Substitutions in an antibody Fv directed at CbpM

Target, chaperone modulatory protein CbpM: MARTLAEVVATTEVAENDVVAWVEQRWVLPSEQDDQWLFDDADVARVSLIQELREDMDVNDDAMPVVLKLLDQVYGLRAALQEMQEAVQSLPEEHRQALQDRVQDVLRRHGQG

Starting Fv, with heavy chain (HC) and light chain (LC) each numbered sequentially: VH: QVQLQESGPGLVKPSETLSLTCTVSGFSRPVKRIHWVRQAPGKGLEWLGVIRSDGKTLYNTPFTSRLTISVDTSKNQFSLKLSSVTAADTAVYYCARFLQLDGNHWGQGTLVTVSS VL: EIVLTQSPDFQSVTPKEKVTITCRASQSDYSDRHWYQQKPDQSPKLLIKHAFILESGIPSRFSGSGSGTDFTLTINSLEAEDAATYYCQQSFASPPTFGQGTKLEIK

Predicted starting complex, target first:
């Protein structure tokens, strides 16, 4: 689903000029069609995330690209672990439960928990 | 340790103003975003509103004329006032913090009964 | 506003059976969902965060899955202590919203 800038502002309640600045700084990378930015679900999620980082966690502009890159790695690892968890569902129940326990323990130890 | 705690009178008369306080402690940074949620007996969770890090409020539409949420940042205290209450406002009232990265924290809740 | 619809509203279940609760969003809410357990006279207790991550101290018989608009909470072998009302939540889009709840009882 793709959203216009106006729809993003309404959904996230982030000020329009902030969203514009973040696209210009390449912190969020919407697609472009007919001179209009189109934000998919991941783009909208990133707008909301940047707002939380800036306003609730006081991440400044110099640090923001670094934090966003690290979070991208975390989300990628989380998705890979979710796929692994789903894949183990075909194992015998004894082994499946033990492996699920280990996966959840790993997620808890690394601040996901 | 992180704690949110609601306090206020347990009984309020119809047509009066319900007034609650949420005291926040144990966070390493000042808390600037607090949500209020209530739950009538036997019913689901109902979001009332939020105060934001810049002091602005957003209220759920049915409550816009009766609800005031405020903050005293020097005391880490958040207040809720709901005017012109009726029996329908009888509920457990919670304050809560919802963040994507930091997770969700709820107070213990405080029951407010609206009765003559 | 994103509306979350849970299914079922109520279920009476025999111990040791598998229970599945679904949560569907009225529009995309960016693939993030939390699950709470609430027992009478208690505040909601977080079970699962970010769709599939168990909160500390939660038994491994609980699991979560799903993406997009459809999410599922599963209890693989129901225990008597699991009788409670379960809520899903999104807090990503403003305003945060909750499902209407699913009450589980033990037969």
């Amino acid at each position: 689903m793709a959203r216009t800038l106006a729809e993003v502002v309404a959904t996230t309640e982030v000020a329009e000029n902030d969203v514009v600045a973040w696209v210009e700084q390449r912190w969020v990378l919407p697609s472009e069609q007919d001179d209009q930015w189109l934000f998919d679900d991941a783009d909208v999620a990133r707008v909301s995330l940047i707002q939380e980082l800036r306003e609730d966690m006081d991440v400044n502009d110099d640090a923001m690209p670094v934090v966003l890159k690290l979070l991208d790695q975390v989300y990628g690892l989380r998705a890979a672990l979710q796929e692994m968890q789903e894949a183990v569902q075909s194992l015998p129940e004894e082994h499946r439960q033990a492996l699920q326990d280990r996966v959840q323990d790993v997620l808890r130890r690394h601040g996901q928990g | 340790q992180v704690q949110l705690q609601e306090s206020g009178p347990g009984l309020v008369k119809p047509s009066e103003t319900l007034s609650l306080t949420c005291t926040v402690s144990g966070f390493s940074r000042p808390v600037k975003r607090i949500h209020w949620v209530r739950q009538a007996p036997g019913k689901g969770l109902e979001w009332l509103g939020v105060i934001r890090s810049d002091g602005k409020t957003l209220y759920n539409t049915p409550f816009t004329s009766r609800l005031t949420i405020s903050v005293d940042t020097s005391k880490n205290q958040f207040s809720l006032k709901l005017s012109s209450v009726t029996a329908a406002d009888t509920a457990v009232y919670y304050c809560a913090r919802f963040l994507q990265l930091d997770g969700n924290h709820w107070g213990q809740g405080t029951l407010v009964t609206v009765s003559s | 506003e994103i509306v979350l619809t849970q299914s079922p509203d109520f279920q009476s279940v025999t111990p040791k059976e598998k229970v599945t609760i679904t949560c569907r969003a009225s529009q995309s809410d960016y693939s993030d969902r939390h699950w709470y357990q609430q027992k009478p006279d208690q505040s909601p207790k977080l079970l699962i965060k970010h769709a599939f991550i168990l909160e500390s101290g939660i038994p491994s018989r609980f699991s979560g899955s799903g993406s997009g608009t459809d999410f599922t909470l599963t209890i693989n072998s129901l225990e008597a202590e699991d009788a409670a009302t379960y809520y899903c939540q999104q807090s990503f889009a403003s305003p945060p919203t909750f499902g209407q709840g699913t009450k589980l009882e033990i037969k």

Every structure and every effect on binding described here is a model's prediction, not a measurement.

Design 1. HC L99K, HC L101T and LC L54Y each replace a leucine. In CDR-H3, HC L99 rests against target E52 and D56, while HC L101 sits among target L49, L53, M57 and L71 and makes a backbone hydrogen bond to E52. LC L54, in CDR-L2, contacts target Q104. The design is far less likely to bind, by the model, and the starting Fv remains the reference. No reliable placement emerges. Threonine may be too short and polar for the hydrophobic patch, although the other substitutions could also be responsible.

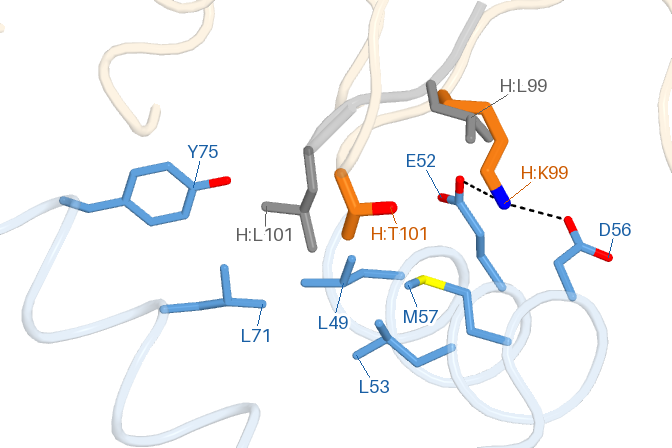
HC L101T and L99K, with old side chains in gray, new ones in orange, and target residues including L49, E52, L53 and D56 in blue. These views use one predicted model apiece and draw its polar contacts as dashes; only those that persist from model to model count as bonds in the text.

Design 2. HC R33Y replaces a CDR-H1 arginine that lies against target D56 and forms a salt bridge with it. This substitution alone gives a much poorer predicted binder and is dropped. The model cannot settle on a complex, suggesting that the charge pair is an anchor for which a neutral ring cannot stand in.

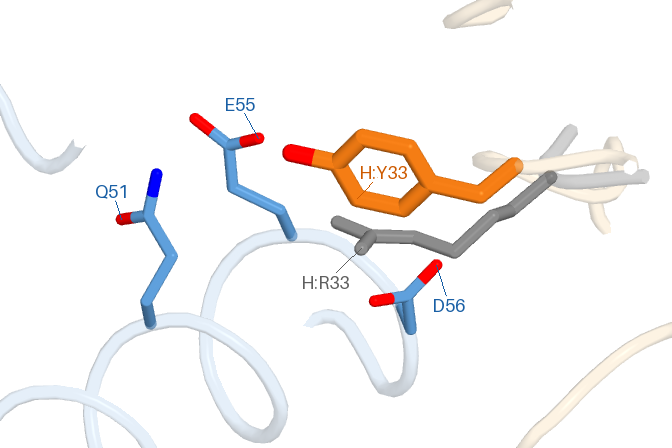
HC R33Y, overlaid on the reference pose beside target Q51, E55 and D56.

Design 3. HC S53G removes a CDR-H2 serine that hydrogen-bonds to target E55. The design outperforms the reference in silico and takes its place. The glycine backbone bonds to target D56, and neighboring HC R52 gains a hydrogen bond to the backbone of target E13. Having no side chain here probably lets the loop settle more favorably.

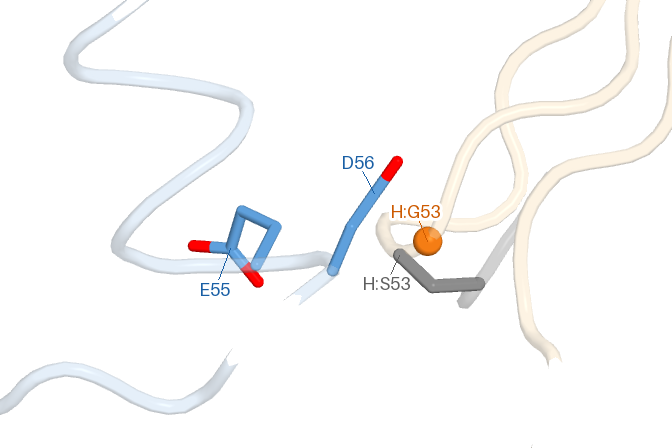
HC S53G with target E55 and D56.

Design 4. LC D29N neutralizes a CDR-L1 aspartate that has no consistent target contact. The result is level with the reference by the score and is not kept. The asparagine only grazes target D41, while LC Y30 gains contact with target A45 and HC D54 approaches the like-charged target E55. The charge removed seems to matter little.

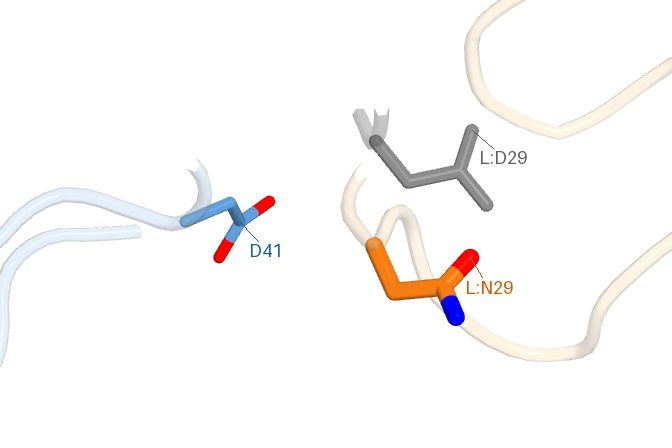
LC D29N with target D41.

Design 5. HC D102E lengthens an acidic CDR-H3 residue that makes no lasting contact with CbpM. It is expected neither to help nor to hurt, so the reference stands. The glutamate reaches target M57, and LC Y30 again meets target A45, but these added contacts bring no evident benefit.

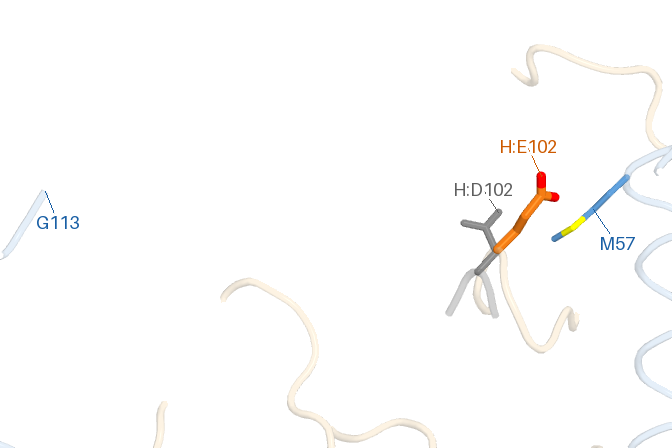
HC D102E with target M57 and G113.

Design 6. HC R52Y and K56Y in CDR-H2 are combined with LC L54N. HC R52 hydrogen-bonds to the target backbone at T12 and E13, HC K56 does so at E13, and LC L54 touches target Q104 and R108. The combination is far inferior by the score and is discarded. With no dependable complex to inspect, one possibility is that rigid tyrosines cannot reach the target loop as the long, flexible basic side chains do. The LC substitution may contribute too.

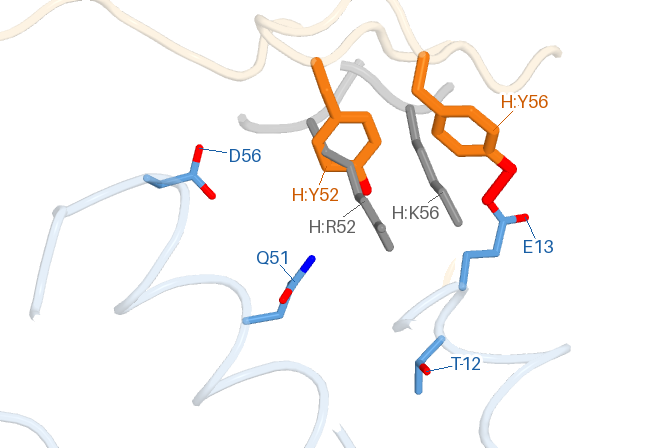
HC R52Y and K56Y with target T12, E13, Q51 and D56.

Design 7. LC Y30G strips the ring from a CDR-L1 position that leans on target A42 in the reference. The design is a better predicted binder and becomes the reference. The glycine makes a backbone hydrogen bond to target D41, so removing the ring plausibly lets the main chain approach this helix. Elsewhere, HC D54 now sits close to target E55, acid beside acid.

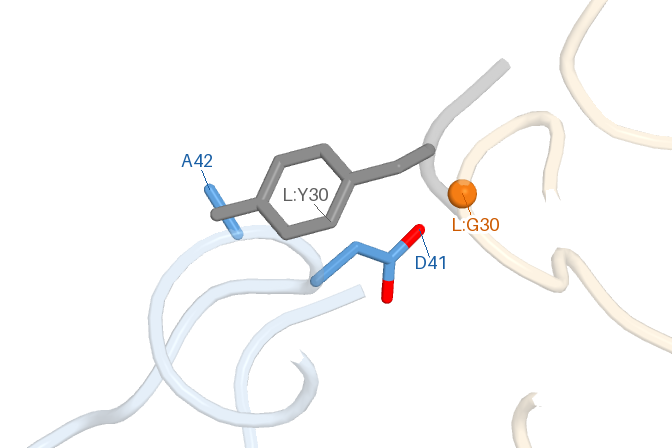
LC Y30G with target D41 and A42.

Design 8. HC R33H, G53H and L101R alter the salt-bridge partner of target D56, a glycine lightly touching target E55 and D56, and the leucine in the hydrophobic patch. The design underperforms badly in silico and is set aside. Its placement is uncertain. Histidine is a short, mostly neutral replacement for arginine, it may crowd the glycine's position, and a charge among hydrophobic residues is usually costly. Any of these could explain the loss.

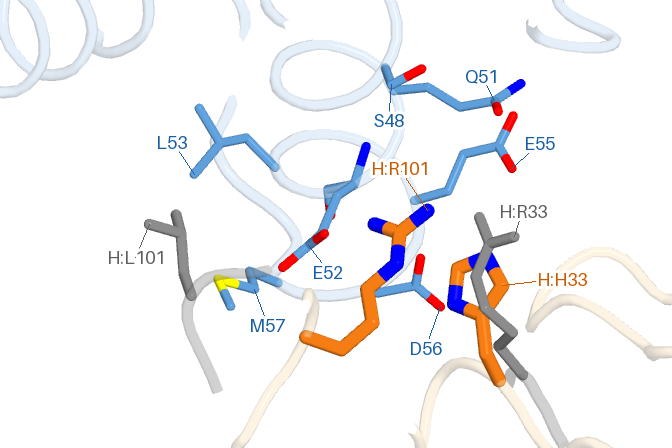
HC L101R and R33H, overlaid on the reference pose near target E52, L53, D56 and M57.

Design 9. HC G53F, HC L101P and LC L54R replace the glycine beside target E55 and D56, the leucine among target L49, L53, M57 and L71, and the leucine at target Q104. Together they are expected to hurt greatly, and none is kept. The model finds no convincing arrangement. Proline lacks both leucine's reach and a backbone NH, which could undermine the CDR-H3 contacts, but its effect is not isolated.

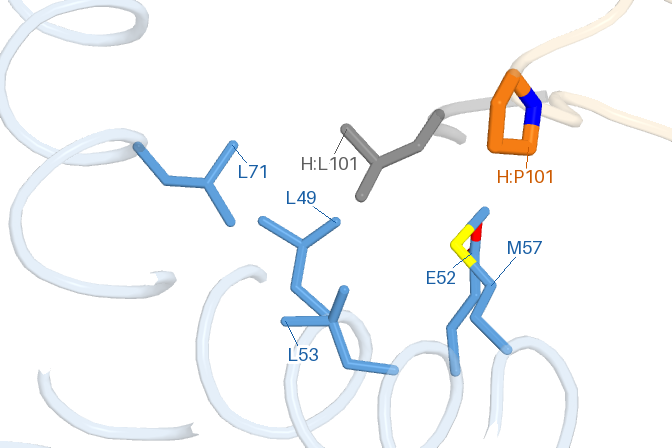
HC L101P, overlaid on the reference pose with target L49, E52, L53, M57 and L71.

Design 10. HC R29Y and R52L come with LC G30S. HC R29, in CDR-H1, forms a salt bridge with target D58, HC R52 bonds to the backbone of target E13, and LC G30 bonds to target D41. This is a poorer predicted binder, so the reference holds. The tyrosine lies against target M57, the leucine has no stable partner, and the serine only brushes target D41 and A45. HC D54 also loses its packing against target E55. Each substitution gives up a polar interaction, and any of them may carry the cost.

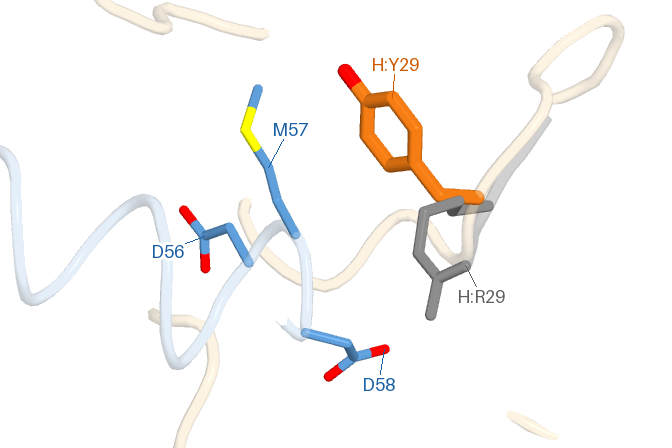
HC R29Y with target D56, M57 and D58.

Design 11. LC F52L in CDR-L2 accompanies LC A93V and S94N in CDR-L3. The phenylalanine covers target R78, L81 and Q82, the alanine skims target T11, and the serine shares a backbone hydrogen bond with T11 and touches target E13. The design is inferior by the score and is not adopted. The leucine retains target Q82 and a backbone bond to Q104 but loses R78 and L81. The valine and asparagine make only marginal contact, and LC F92 leaves target V44. A broad ring may suit this helix better, though disturbance of CDR-L3 is also plausible.

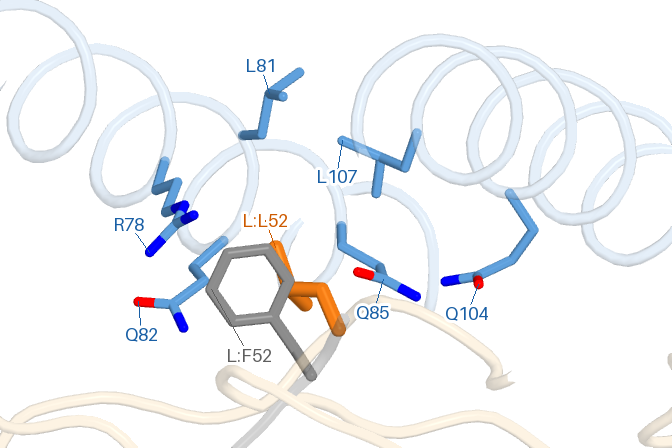
LC F52L with target residues including R78, L81, Q82 and Q104.

Design 12. HC L58Y puts an aromatic ring where a CDR-H2 leucine rests against target E13. The design is about as likely to bind as the reference, by the model, and leucine stays. Tyrosine contacts the same residue, suggesting that either side chain supplies enough surface.

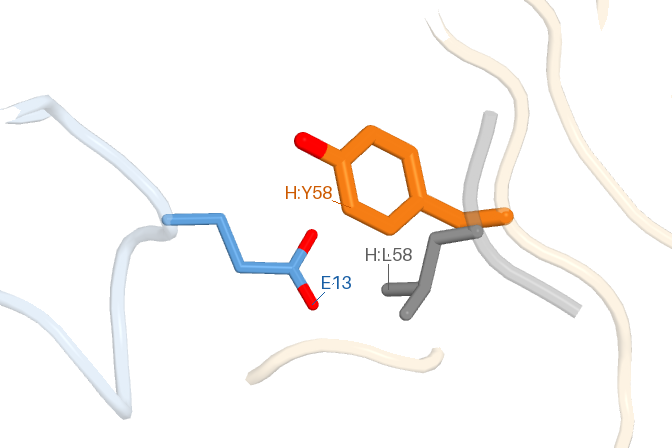
HC L58Y with target E13.

Design 13. HC Q100N and L101Y are joined by the framework substitution LC K49Y. Both CDR-H3 residues touch target L49 and make backbone bonds to E52, with the leucine filling the hydrophobic patch. The lysine has no regular target contact. The design is much less likely to bind, by the model, and is dropped. No trustworthy pose results. Tyrosine may be too bulky or polar for the patch, although HC L101 again changes in company.

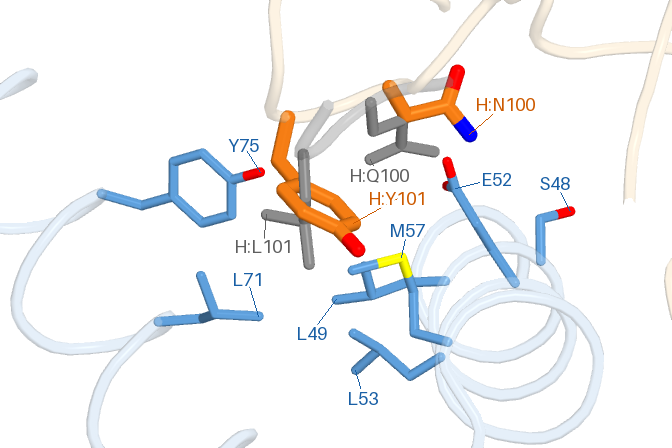
HC L101Y and Q100N with target residues including L49, E52, L53, M57 and L71.

Design 14. LC S31Y enlarges a CDR-L1 serine that has no persistent contact with CbpM. It roughly matches the reference in silico and is not carried forward. The tyrosine finds no steady partner either, so this position probably lies outside the working interface.

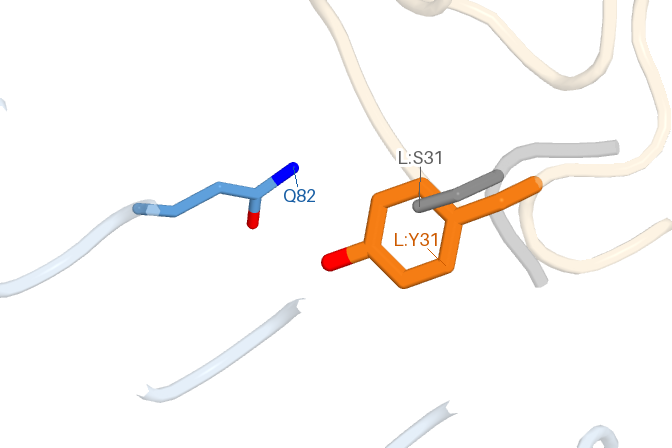
LC S31Y with target Q82.

Design 15. HC G53H and LC S31Q replace the glycine bordering target E55 and D56 and that same unengaged serine. The pair is expected to hurt, leaving the reference unchanged. The histidine presses against target E55 and HC D54 loses its contact there, while the glutamine engages nothing. Added bulk at HC position 53 is the likelier cause, since LC position 31 tolerates even tyrosine.

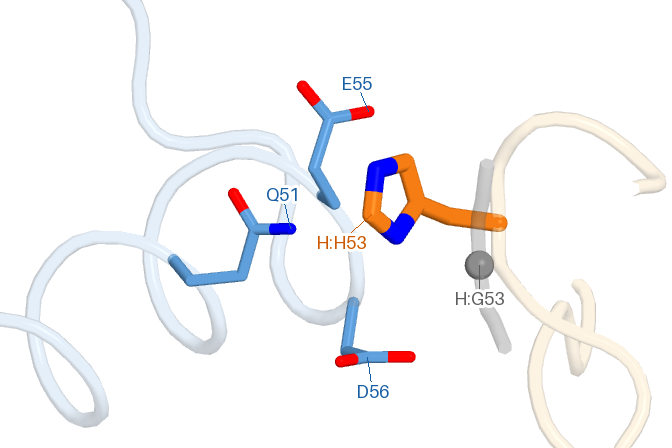
HC G53H with target Q51, E55 and D56.

Design 16. HC D54S in CDR-H2 is paired with LC I53L in CDR-L2. The aspartate touches target E55 and makes a backbone bond to it, with their negative charges close together. The isoleucine lies against target R78. The design is superior by the score and becomes the reference. The serine touches target E55 only lightly, and the leucine keeps the R78 contact. Relief of charge repulsion is a reasonable explanation, but neither substitution is tested alone.

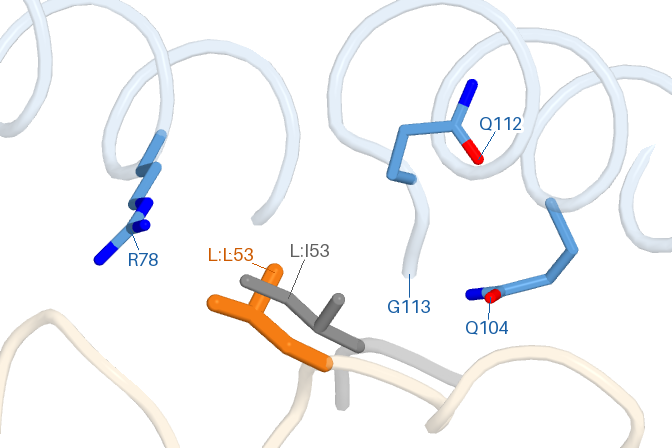
LC I53L with target R78, Q104, Q112 and G113.

Design 17. HC Q100V is combined with LC S94G and P95R in CDR-L3. The glutamine contacts target L49 and bonds through its backbone to E52, the serine pairs backbone to backbone with target T11, and the proline has no steady partner. The design outperforms the reference in silico and replaces it. The arginine forms a salt bridge with target E13, the valine keeps the E52 bond and packs against that residue, and the glycine just reaches target S48. HC R33 and R52 gain contacts with target Q51, and HC R52 bonds to the backbone of target T12. The new charge pair, perhaps aided by a more flexible loop, may outweigh the accompanying losses: the HC R33 salt bridge to target E55, the HC L101 bond to target E52, and LC L54 packing on target Q104. The individual contributions remain unresolved.

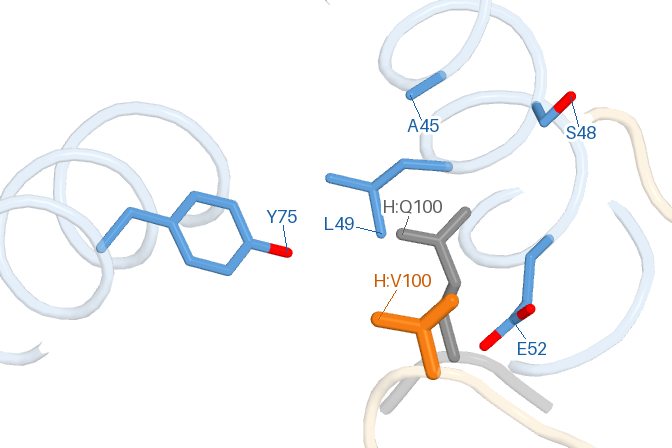
HC Q100V with target A45, S48, L49, E52 and Y75.

Design 18. HC G53Y adds a large ring to the glycine whose backbone bonds to target D56. The design is a poorer predicted binder and is not kept. The tyrosine makes no sustained contact, HC R33 loses its bond to target Q51, and HC R52 loses its bonds to target T12 and E13. HC L99 and L101 regain contacts with target D56 and E52, respectively, without making up the difference. Bulk here appears to unsettle neighboring interactions.

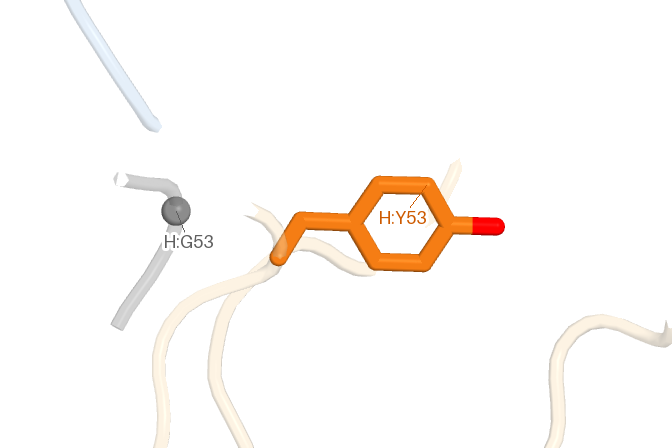
HC G53Y, with the reference binder overlaid on the new pose and no target residue near enough to draw.

Design 17 is the best overall, a far better predicted binder than the starting Fv, with a confidently modelled interface. It carries HC S53G, D54S and Q100V, and LC Y30G, I53L, S94G and P95R.

Its sequence: VH: QVQLQESGPGLVKPSETLSLTCTVSGFSRPVKRIHWVRQAPGKGLEWLGVIRGSGKTLYNTPFTSRLTISVDTSKNQFSLKLSSVTAADTAVYYCARFLVLDGNHWGQGTLVTVSS VL: EIVLTQSPDFQSVTPKEKVTITCRASQSDGSDRHWYQQKPDQSPKLLIKHAFLLESGIPSRFSGSGSGTDFTLTINSLEAEDAATYYCQQSFAGRPTFGQGTKLEIK

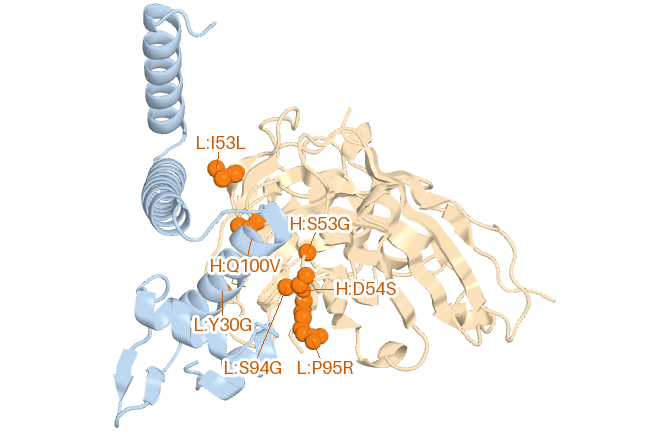
The whole final complex, with CbpM in pale blue, the Fv in pale orange, and side chains that differ from the start as orange spheres.

The predictions favor basic side chains facing CbpM's acidic residues. HC R33 at target D56 has the most direct support. In the final complex, HC R29 and K32 also pair with target D58, HC R52 with target E55, and LC R95 with target E13, while HC R52 and K56 hydrogen-bond to the target loop's backbone around E13.

They also favor aliphatic residues in CDR-H3, with HC L101 against target L49, L53, M57 and L71, and HC L99 and V100 beside target E52. Every replacement of HC L101 fares far worse, though always alongside other substitutions. The preferred design keeps aromatic rings at LC F52, across target R78, L81, Q82 and Q85, and at LC F92, against target R3, D41 and V44. Glycine is favored at HC position 53 and LC position 30, where the loops seem to need room.

The predictions argue against bulk at HC position 53, loss of the interface arginines, polar, charged or proline replacements for HC L101 and, more tentatively, an acid at HC position 54. The single substitutions tried at LC positions 29 and 31 and HC positions 58 and 102 make little predicted difference.